The target is a bacterial phosphoheptose isomerase.

Target sequence: MKDVVQGYLRAHLDLIEQLHRHPGPMLDLAARLTRTLSSGGRVFAFGNGGSAADAQHFCAELVGGFRLKNAHRAAVSLVADAAVLTALGNDYGYDEIFAVQLRALAAPGDLALGLTTSGRSPNVLRGLETARELGAQTVCLCGNHTELVGPLADLVLSIPADETSLIQEAHGIVLHLCALLVERAEQERCR

Starting binder sequence: MTFMEEAYAAFKKALKEGDYELARRIKDAMLKYWNYFGNADDYDNPDYKLVAKAFKEYSEAIRKR

Modelled complex:
């Protein structure tokens, strides 16, 4: 039992060190988010399971603020409306639940943020494809395998791990850092 | 020819004929088949590589149209 705890936490120490050494992708994502939001664009976030929770959490941080509670940013999670999800899953198939929402809502100047730890989630890939066709920016947060998402995204933020839980926890760190960086950039712009 | 090889050939034909909706549906079916029946951890598998190749070629074709 102790070995499991220590091994898991050591894997996180290694991931944090790698993120610390290579901040570029996190800075790039924050810059893209800042430009999108300051230009009147919207951020659409989506994923499955724990990544759906991450998408909702991130949108809450953008809409309601992370450390400053006077934010009014246009962020929409595509996992929040159960009626929409069930209707689209039933009528178009579960692979299309994000793509159909993006087709209705996204436009040039917007940013689609897809979260898929495996890099192979069909509905996330379809969402990224659709957003790209609509002229929106596309960003994907994933794990160690980028072969399918690479052609679909303007930015791929890859976590060098294979276990879903480690990848998702690292995504959480990245997303909180992005919320902080967006706030800081907006403050600098207003001063 | 394997199922994936036959599917990939049909995908290429759909792209060459400009039927982008059919091409997309074929590549999506290839991914679904791999996800359901393939070994998810075998990223060196020729079938997985065909799926990745189809996704790349589709993206390039859509960008150019």
């Amino acid at each position: 039992m102790k070995d499991v705890v220590q091994g898991y936490l050591r894997a996180h120490l290694d991931l944090i060190e790698q993120l610390h050494r290579h901040p570029g992708p996190m800075l790039d994502l924050a810059a893209r988010l800042t430009r999108t939001l300051s230009s009147g664009g919207r951020v659409f976030a989506f994923g499955n399971g724990g990544s759906a929770a991450d998408a909702q959490h991130f949108c809450a941080e953008l809409v309601g603020g992370f450390r400053l509670k006077n934010a009014h940013r246009a962020a929409v999670s595509l996992v929040a409306d159960a009626a929409v999800l069930t209707a689209l899953g039933n009528d178009y198939g579960y692979d299309e639940i994000f793509a159909v929402q993006l087709r209705a809502l996204a436009a040039p100047g917007d940013l689609a943020l897809g979260l898929t730890t495996s890099g192979r989630s069909p509905n996330v890939l379809r969402g990224l494809e659709t957003a790209r066709e609509l002229g929106a920016q596309t960003v994907c947060l994933c794990g160690n395998h980028t072969e399918l998402v690479g052609p679909l995204a303007d930015l791929v933020l890859s976590i060098p791990a294979d276990e879903t839980s480690l990848i998702q926890e690292a995504h959480g760190i990245v997303l909180h850092l992005c919320a902080l960086l967006v706030e800081r950039a907006e403050q600098e712009r207003c001063r | 020819m394997t199922f994936m090889e036959e599917a990939y050939a049909a995908f290429k034909k759909a792209l060459k004929e400009g039927d982008y909706e059919l091409a997309r549906r074929i590549k999506d079916a290839m991914l679904k088949y791999w996800n359901y029946f393939g070994n998810a951890d075998d990223y060196d598998n020729p079938d997985y590589k065909l799926v990745a190749k189809a996704f790349k070629e589709y993206s390039e074709a859509i960008r150019k149209r």

Every structure and outcome here is a computed prediction, with no affinity measurement behind it.

## Mutant 1

What do p.Lys27Ala, p.Trp34Asp and p.Asn35Tyr do in the binder's second helix?

Result: Predicted affinity is far lower, and no reliable complex emerges. In the starting binder, Lys27 forms a salt bridge with target Glu129, Trp34 grazes target Arg120, and Asn35 hydrogen-bonds to Arg120, including its backbone. Alanine cannot pair with a charge, and tyrosine may be too large for asparagine's place.

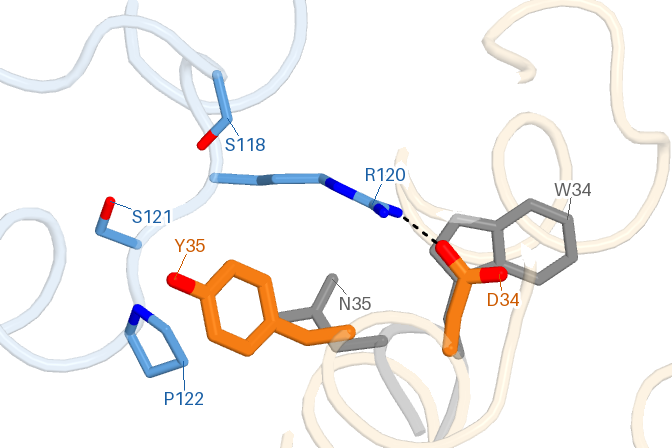
Substitutions p.Asn35Tyr and p.Trp34Asp near target Arg120 and Pro122, with old side chains gray, new ones orange and target residues blue. Throughout, dashed lines are the polar contacts of just the one model drawn; a bond that most other predictions lack is treated as absent in the text.

## Mutant 2

How does the binder fare with p.Asp28Asn and p.Lys32Arg in helix 2, p.Ala40Leu in the following loop and p.Ala52Met in helix 3?

Result: The set is computed to be unfavorable. Asn28 still touches target Arg126 but lacks aspartate's salt bridge to it, while Arg32 keeps lysine's pairing with target Asp95. Leu40 and Met52 add packing, yet the binder's Arg24 loses its bridge to target Glu96, and its Lys56 and Ser59 lose contacts with target Pro151. These losses may outweigh the gains.

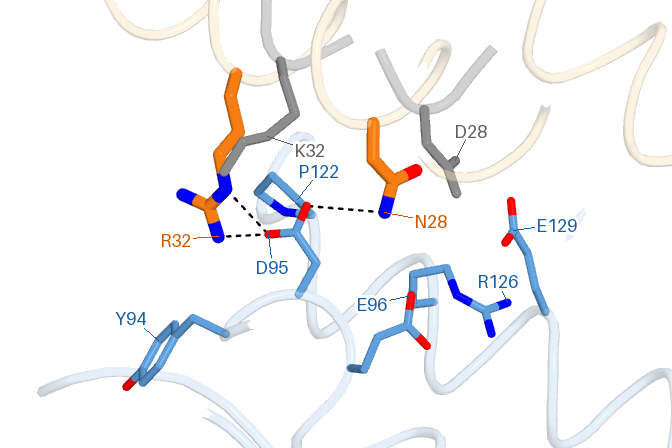
Substitutions p.Lys32Arg and p.Asp28Asn near target Asp95, Pro122 and Arg126.

## Mutant 3

What follows from the aromatic substitutions p.Lys27Tyr in helix 2 and p.Ala52Phe and p.Lys56Trp in helix 3?

Result: They are predicted to be strongly deleterious, leaving no trustworthy pose. Tyrosine cannot reproduce the binder's salt bridge from Lys27 to target Glu129. Large rings may also crowd the surface where its Ala52 brushes target Glu147 and Leu148 and its Lys56 rests on target Pro151.

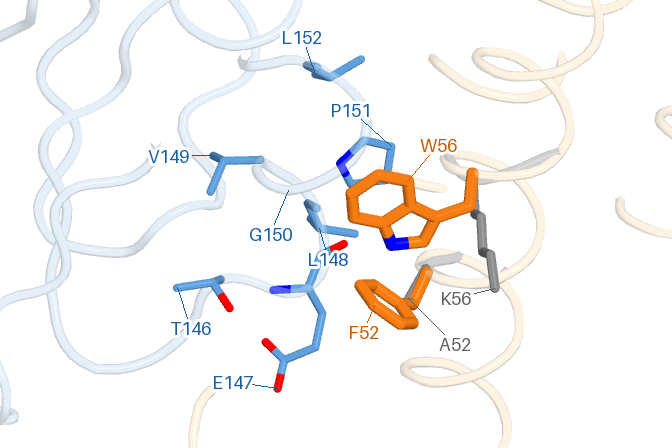
Substitutions p.Lys56Trp and p.Ala52Phe, overlaid on the earlier design's pose, near target Glu147, Leu148 and Pro151.

## Mutant 4

How do p.Arg24Tyr and p.Lys27Gln in helix 2 combine with p.Tyr43Gly in the loop and p.Tyr48Glu in helix 3?

Result: Predicted affinity falls sharply, and the binder cannot be placed with confidence. It gives up the charges that pair with target Glu96 and Glu129, along with rings that lie against target His145, Glu147 and Leu148. Its new Glu48 might also repel target Glu147.

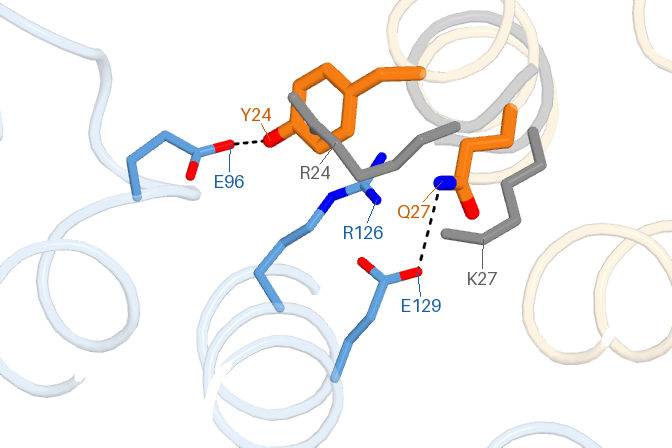
Substitutions p.Arg24Tyr and p.Lys27Gln near target Glu96, Arg126 and Glu129.

## Mutant 5

What is the effect of p.Ala40Pro in the loop with p.Tyr58Leu in helix 3?

Result: Predicted affinity is higher, making this the best design so far. Pro40, like alanine, only skims target Arg120, and Leu58 drops tyrosine's faint contact with target Glu129 and Glu133. The binder's Phe55 gains packing against target Leu152, although its Arg24 loses the bridge to target Glu96 and its Lys56 eases off target Pro151. Proline might stiffen the loop, but the contacts do not clearly explain the gain.

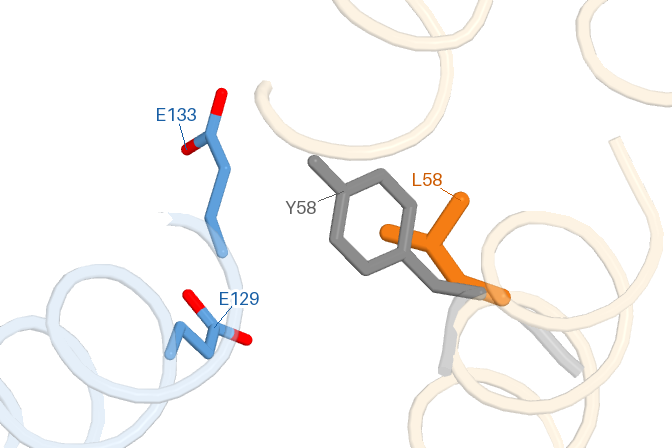
Substitution p.Tyr58Leu near target Glu129 and Glu133.

## Mutant 6

Do p.Glu6Leu in helix 1 and p.Lys32Asn in helix 2 make a difference?

Result: The pair is predicted to be neutral and is not kept. Binder position 6 has no lasting target contact in either form. Asn32 trades lysine's packing and salt bridge for a hydrogen bond to target Asp95, suggesting that a neutral polar partner can suffice there.

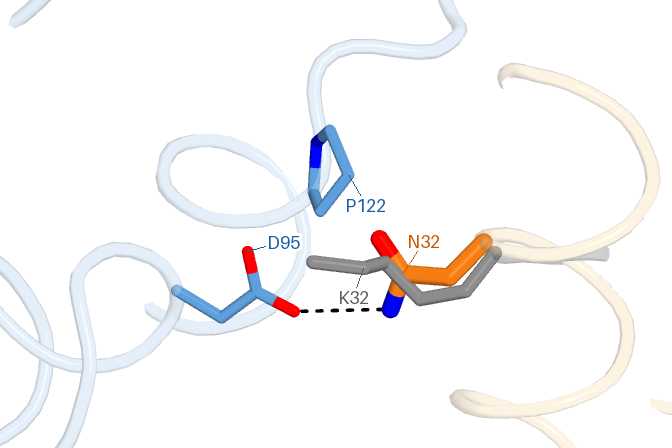
Substitution p.Lys32Asn near target Asp95 and Pro122.

## Mutant 7

What happens when helix 2 takes p.Leu31Met, p.Lys32Tyr and p.Asn35Asp?

Result: The combination is computed to be highly unfavorable, with no dependable binding pose. In the best design so far, Leu31 and Lys32 lie against target Pro122, and Asn35 bonds to target Arg120. Aspartate might seem to suit an arginine, but it lacks the amide that can donate a hydrogen bond to a backbone carbonyl. That is one possible cause, alongside disturbed packing.

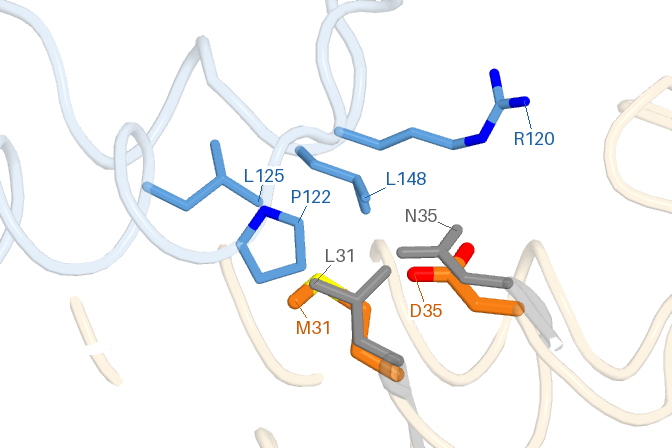
Substitutions p.Leu31Met and p.Asn35Asp near target Arg120, Pro122 and Leu148.

## Mutant 8

Where do p.Arg24Gln in helix 2, p.Tyr43Leu in the loop, and p.Tyr48Phe and p.Lys56Tyr in helix 3 lead?

Result: Predicted affinity is lower. Gln24 replaces a like-charge encounter with a hydrogen bond to target Arg126, and Tyr56 settles on target Pro151. However, Leu43 keeps only the packing on target His145, forfeiting tyrosine's hydrogen bonds to target Arg120 and the Ser118 backbone. Phe48 loses a hydrogen bond to target Glu147 and contact with Arg120. A looser hold around that arginine may explain the decline.

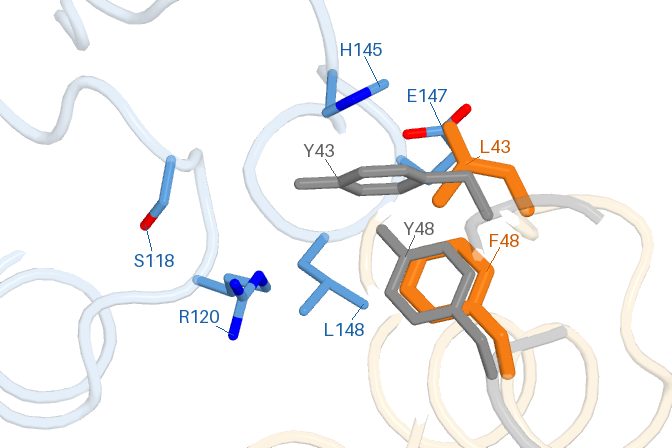
Substitutions p.Tyr48Phe and p.Tyr43Leu near target Ser118, Arg120, His145 and Glu147.

## Mutant 9

How does the binder's loop respond to p.Pro40Ala and p.Asp44Ser?

Result: Predicted affinity is essentially unchanged, so the best design so far stands. Either residue at binder position 40 makes only glancing contact with target Arg120, and position 44 stays clear of the target. Proline therefore seems dispensable in this setting.

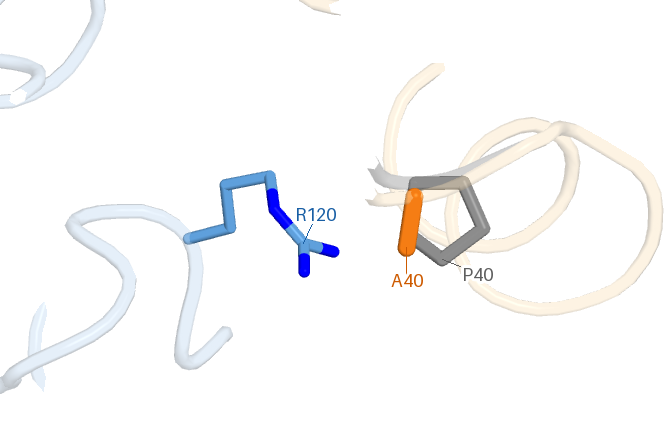
Substitution p.Pro40Ala near target Arg120.

## Mutant 10

What comes of p.Met4Ala in helix 1 with p.Tyr48Phe, p.Leu58Arg and p.Ser59Ala in helix 3?

Result: The set is predicted to be beneficial and becomes the best design so far. Arg58 forms a salt bridge with target Glu133, which leucine does not engage, a plausible source of the gain. Phe48 and Ala59 each give up a hydrogen bond but keep their packing, Phe48 on target Arg120, Glu147 and Leu148, and Ala59 on target Pro151. Ala4, like methionine, is outside the interface. The binder's Leu31 also reaches target Leu148, and its Pro40 backbone bonds to target Arg120.

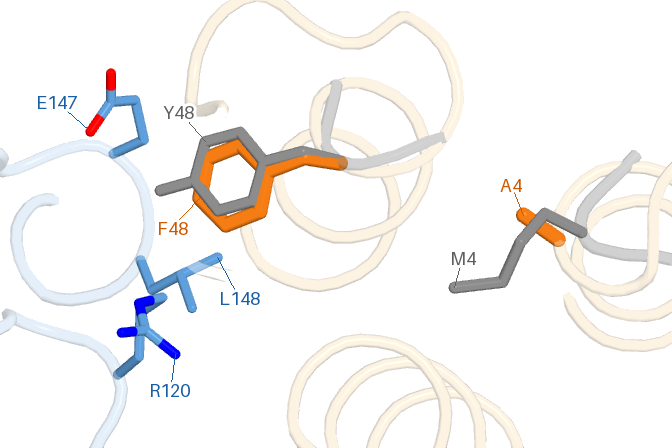
Substitutions p.Tyr48Phe and p.Met4Ala, shown with target Arg120, Glu147 and Leu148.

## Mutant 11

What do the polar substitutions p.Leu31His in helix 2 and p.Phe48Thr in helix 3 bring?

Result: Predicted affinity is much lower. His31 retains leucine's packing on target Pro122 and Leu148 and bonds to the target's Arg120 backbone, while the binder's Asn35 loses its own bond there. Thr48 holds none of phenylalanine's contacts. This patch probably prefers nonpolar side chains large enough to cover it.

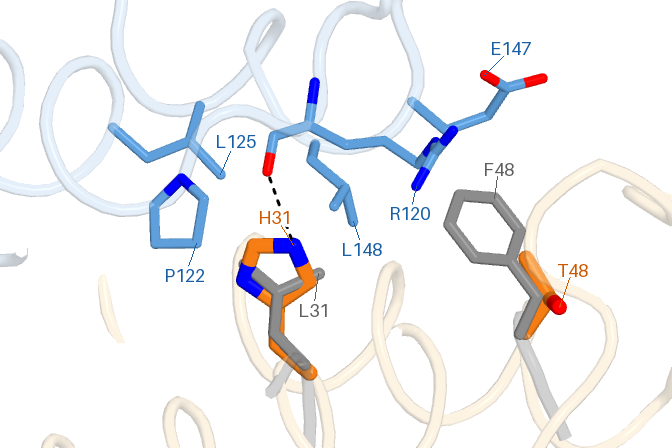
Substitutions p.Leu31His and p.Phe48Thr near target Arg120, Pro122 and Leu148.

## Mutant 12

How do p.Arg24Ala in helix 2, p.Tyr43Phe in the loop, and p.Phe55Tyr and p.Ile62Gln in helix 3 play out?

Result: Together they are computed to be unfavorable. Ala24 abandons arginine's contacts with target Glu96 and Arg126. Phe43 stays on target His145 but, without a hydroxyl, loses the hydrogen bonds to target Ser118 and Arg120. Tyr55 preserves packing on target Leu125, Leu148 and Leu152, and Gln62 newly touches target Glu133, so the first two substitutions are likelier causes.

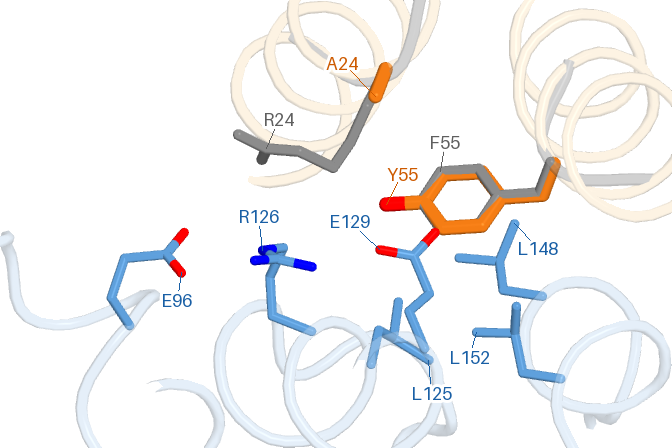
Substitutions p.Phe55Tyr and p.Arg24Ala near target Glu96, Leu125, Arg126 and Leu152.

## Mutant 13

What if p.Tyr43Phe in the loop is paired with p.Asn35His in helix 2?

Result: This pair is predicted to be deleterious. His35 still hydrogen-bonds to target Arg120 but no longer to its backbone. Phe43 packs on target Arg120 and His145, again without tyrosine's hydrogen bonds. Packing alone seems a poor replacement for these polar links, though neither substitution is tested by itself.

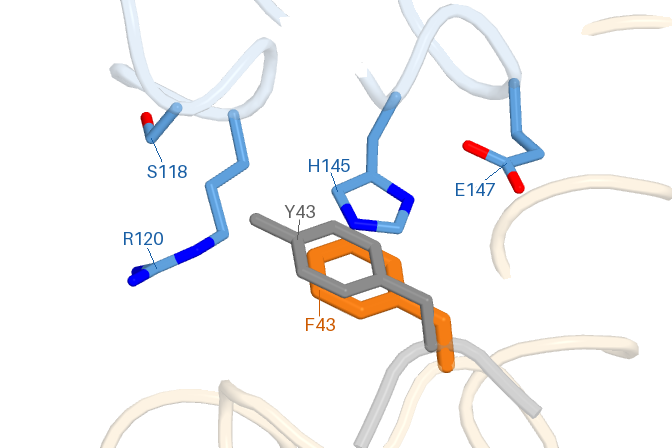
Substitution p.Tyr43Phe near target Ser118, Arg120 and His145.

## Mutant 14

What is the outcome of p.Asp28Glu, p.Leu31Gln and p.Lys32Phe in helix 2 with p.Phe48Leu in helix 3?

Result: Affinity is predicted to drop steeply, and no convincing complex forms. The binder's Leu31 and Phe48, which both cover target Leu148, become polar and smaller, respectively. Phe32 cannot pair with target Asp95, and the longer Glu28 may bring its charge nearer target Glu96 and Glu129. Any of these could contribute.

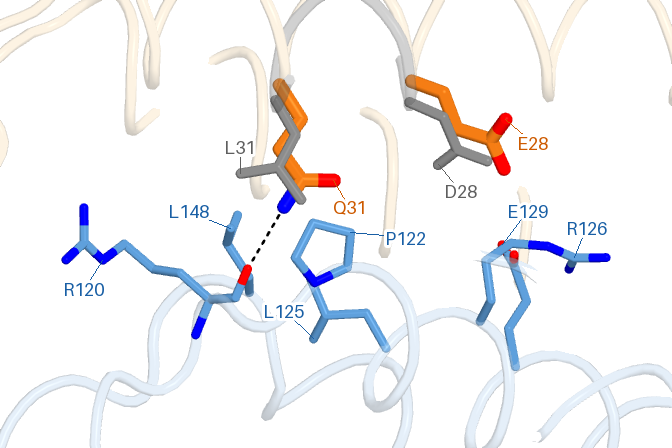
Substitutions p.Leu31Gln and p.Asp28Glu near target Pro122, Arg126, Glu129 and Leu148.

## Mutant 15

How does p.Asp28Ser in helix 2 work with p.Phe48Tyr in helix 3?

Result: The mutant has lower predicted affinity. Ser28 removes a negative charge near target Glu96 and Glu129 but hardly reaches target Arg126. Tyr48 regains its hydrogen bond to target Glu147 yet leaves Arg120. The binder's Leu31 also slips off target Leu148, and its Pro40 loses the backbone bond to Arg120. The restored hydrogen bond apparently does not make up for this.

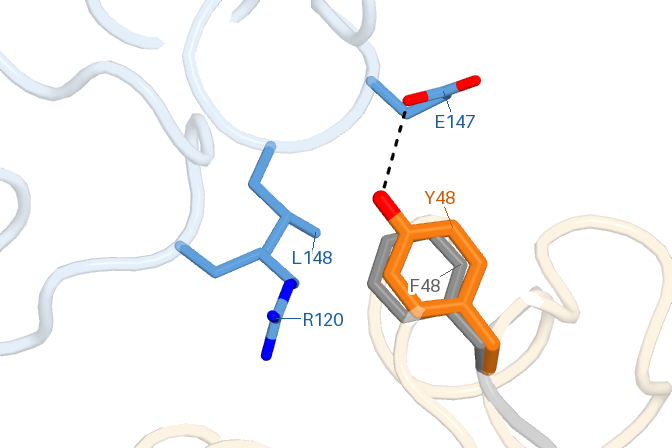
Substitution p.Phe48Tyr near target Arg120, Glu147 and Leu148.

## Mutant 16

What do p.Phe37His in the loop and p.Phe55Tyr and p.Lys64Arg in helix 3 produce?

Result: The set is computed to be favorable and is kept. Tyr55 covers the same target leucines as phenylalanine, and binder positions 37 and 64 have no persistent target contact before or after. The binder's Pro40 and Ala52 gain packing on target Arg120 and Glu147, respectively, while its Lys32 loses packing but retains its salt bridge. These shifts do not clearly account for the gain.

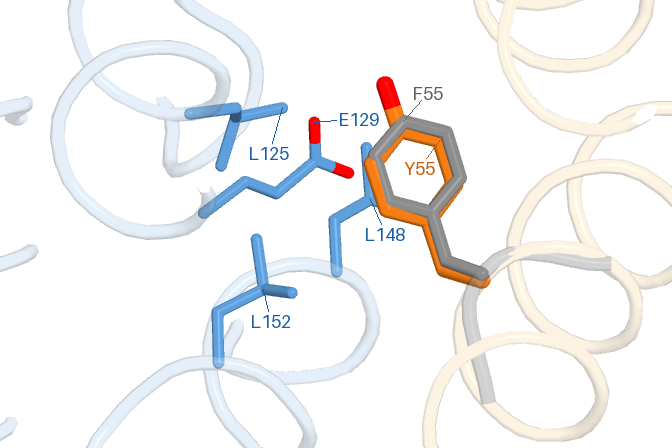
Substitution p.Phe55Tyr near target Leu125, Leu148 and Leu152.

## What the target wants

Mutant 16, which includes the substitutions of mutants 5 and 10, is the best design overall. Its predicted affinity is far higher than the starting binder's, and its interface is modelled with confidence.

Final binder sequence: MTFAEEAYAAFKKALKEGDYELARRIKDAMLKYWNYHGNPDDYDNPDFKLVAKAYKERAEAIRRR

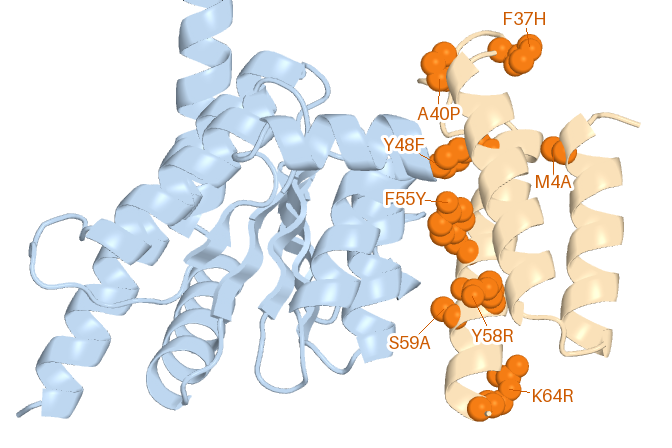
The final complex, with the target pale blue, the binder pale orange and side chains that differ from the start as orange spheres.

Because the substitutions come in groups, each preference is an inference. The predictions favor surrounding target Arg120 with polar partners: the binder's Asn35 amide, Tyr43 hydroxyl, Pro40 backbone and Asp41 carboxylate. They also favor nonpolar cover beside it, with binder Leu31 on target Pro122 and Leu148, Phe48 on target Arg120, Glu147 and Leu148, and an aromatic ring at 55 on target Leu125, Leu148 and Leu152. Alanine suffices at binder positions 52 and 59.

The favored charge pairs are binder Lys27 with target Glu129 and binder Arg58 with target Glu133. Binder position 32 appears to accept lysine or asparagine opposite target Asp95. The binder's Arg24 and Asp28 seem worth keeping despite nearby like charges, since every mutant replacing either has lower predicted affinity.

The predictions argue against removing the binder's charge at 27 or hydroxyl at 43, replacing its Asn35, putting a polar residue at 31 or an aromatic one at 32, and shrinking the ring at 48 to a smaller side chain.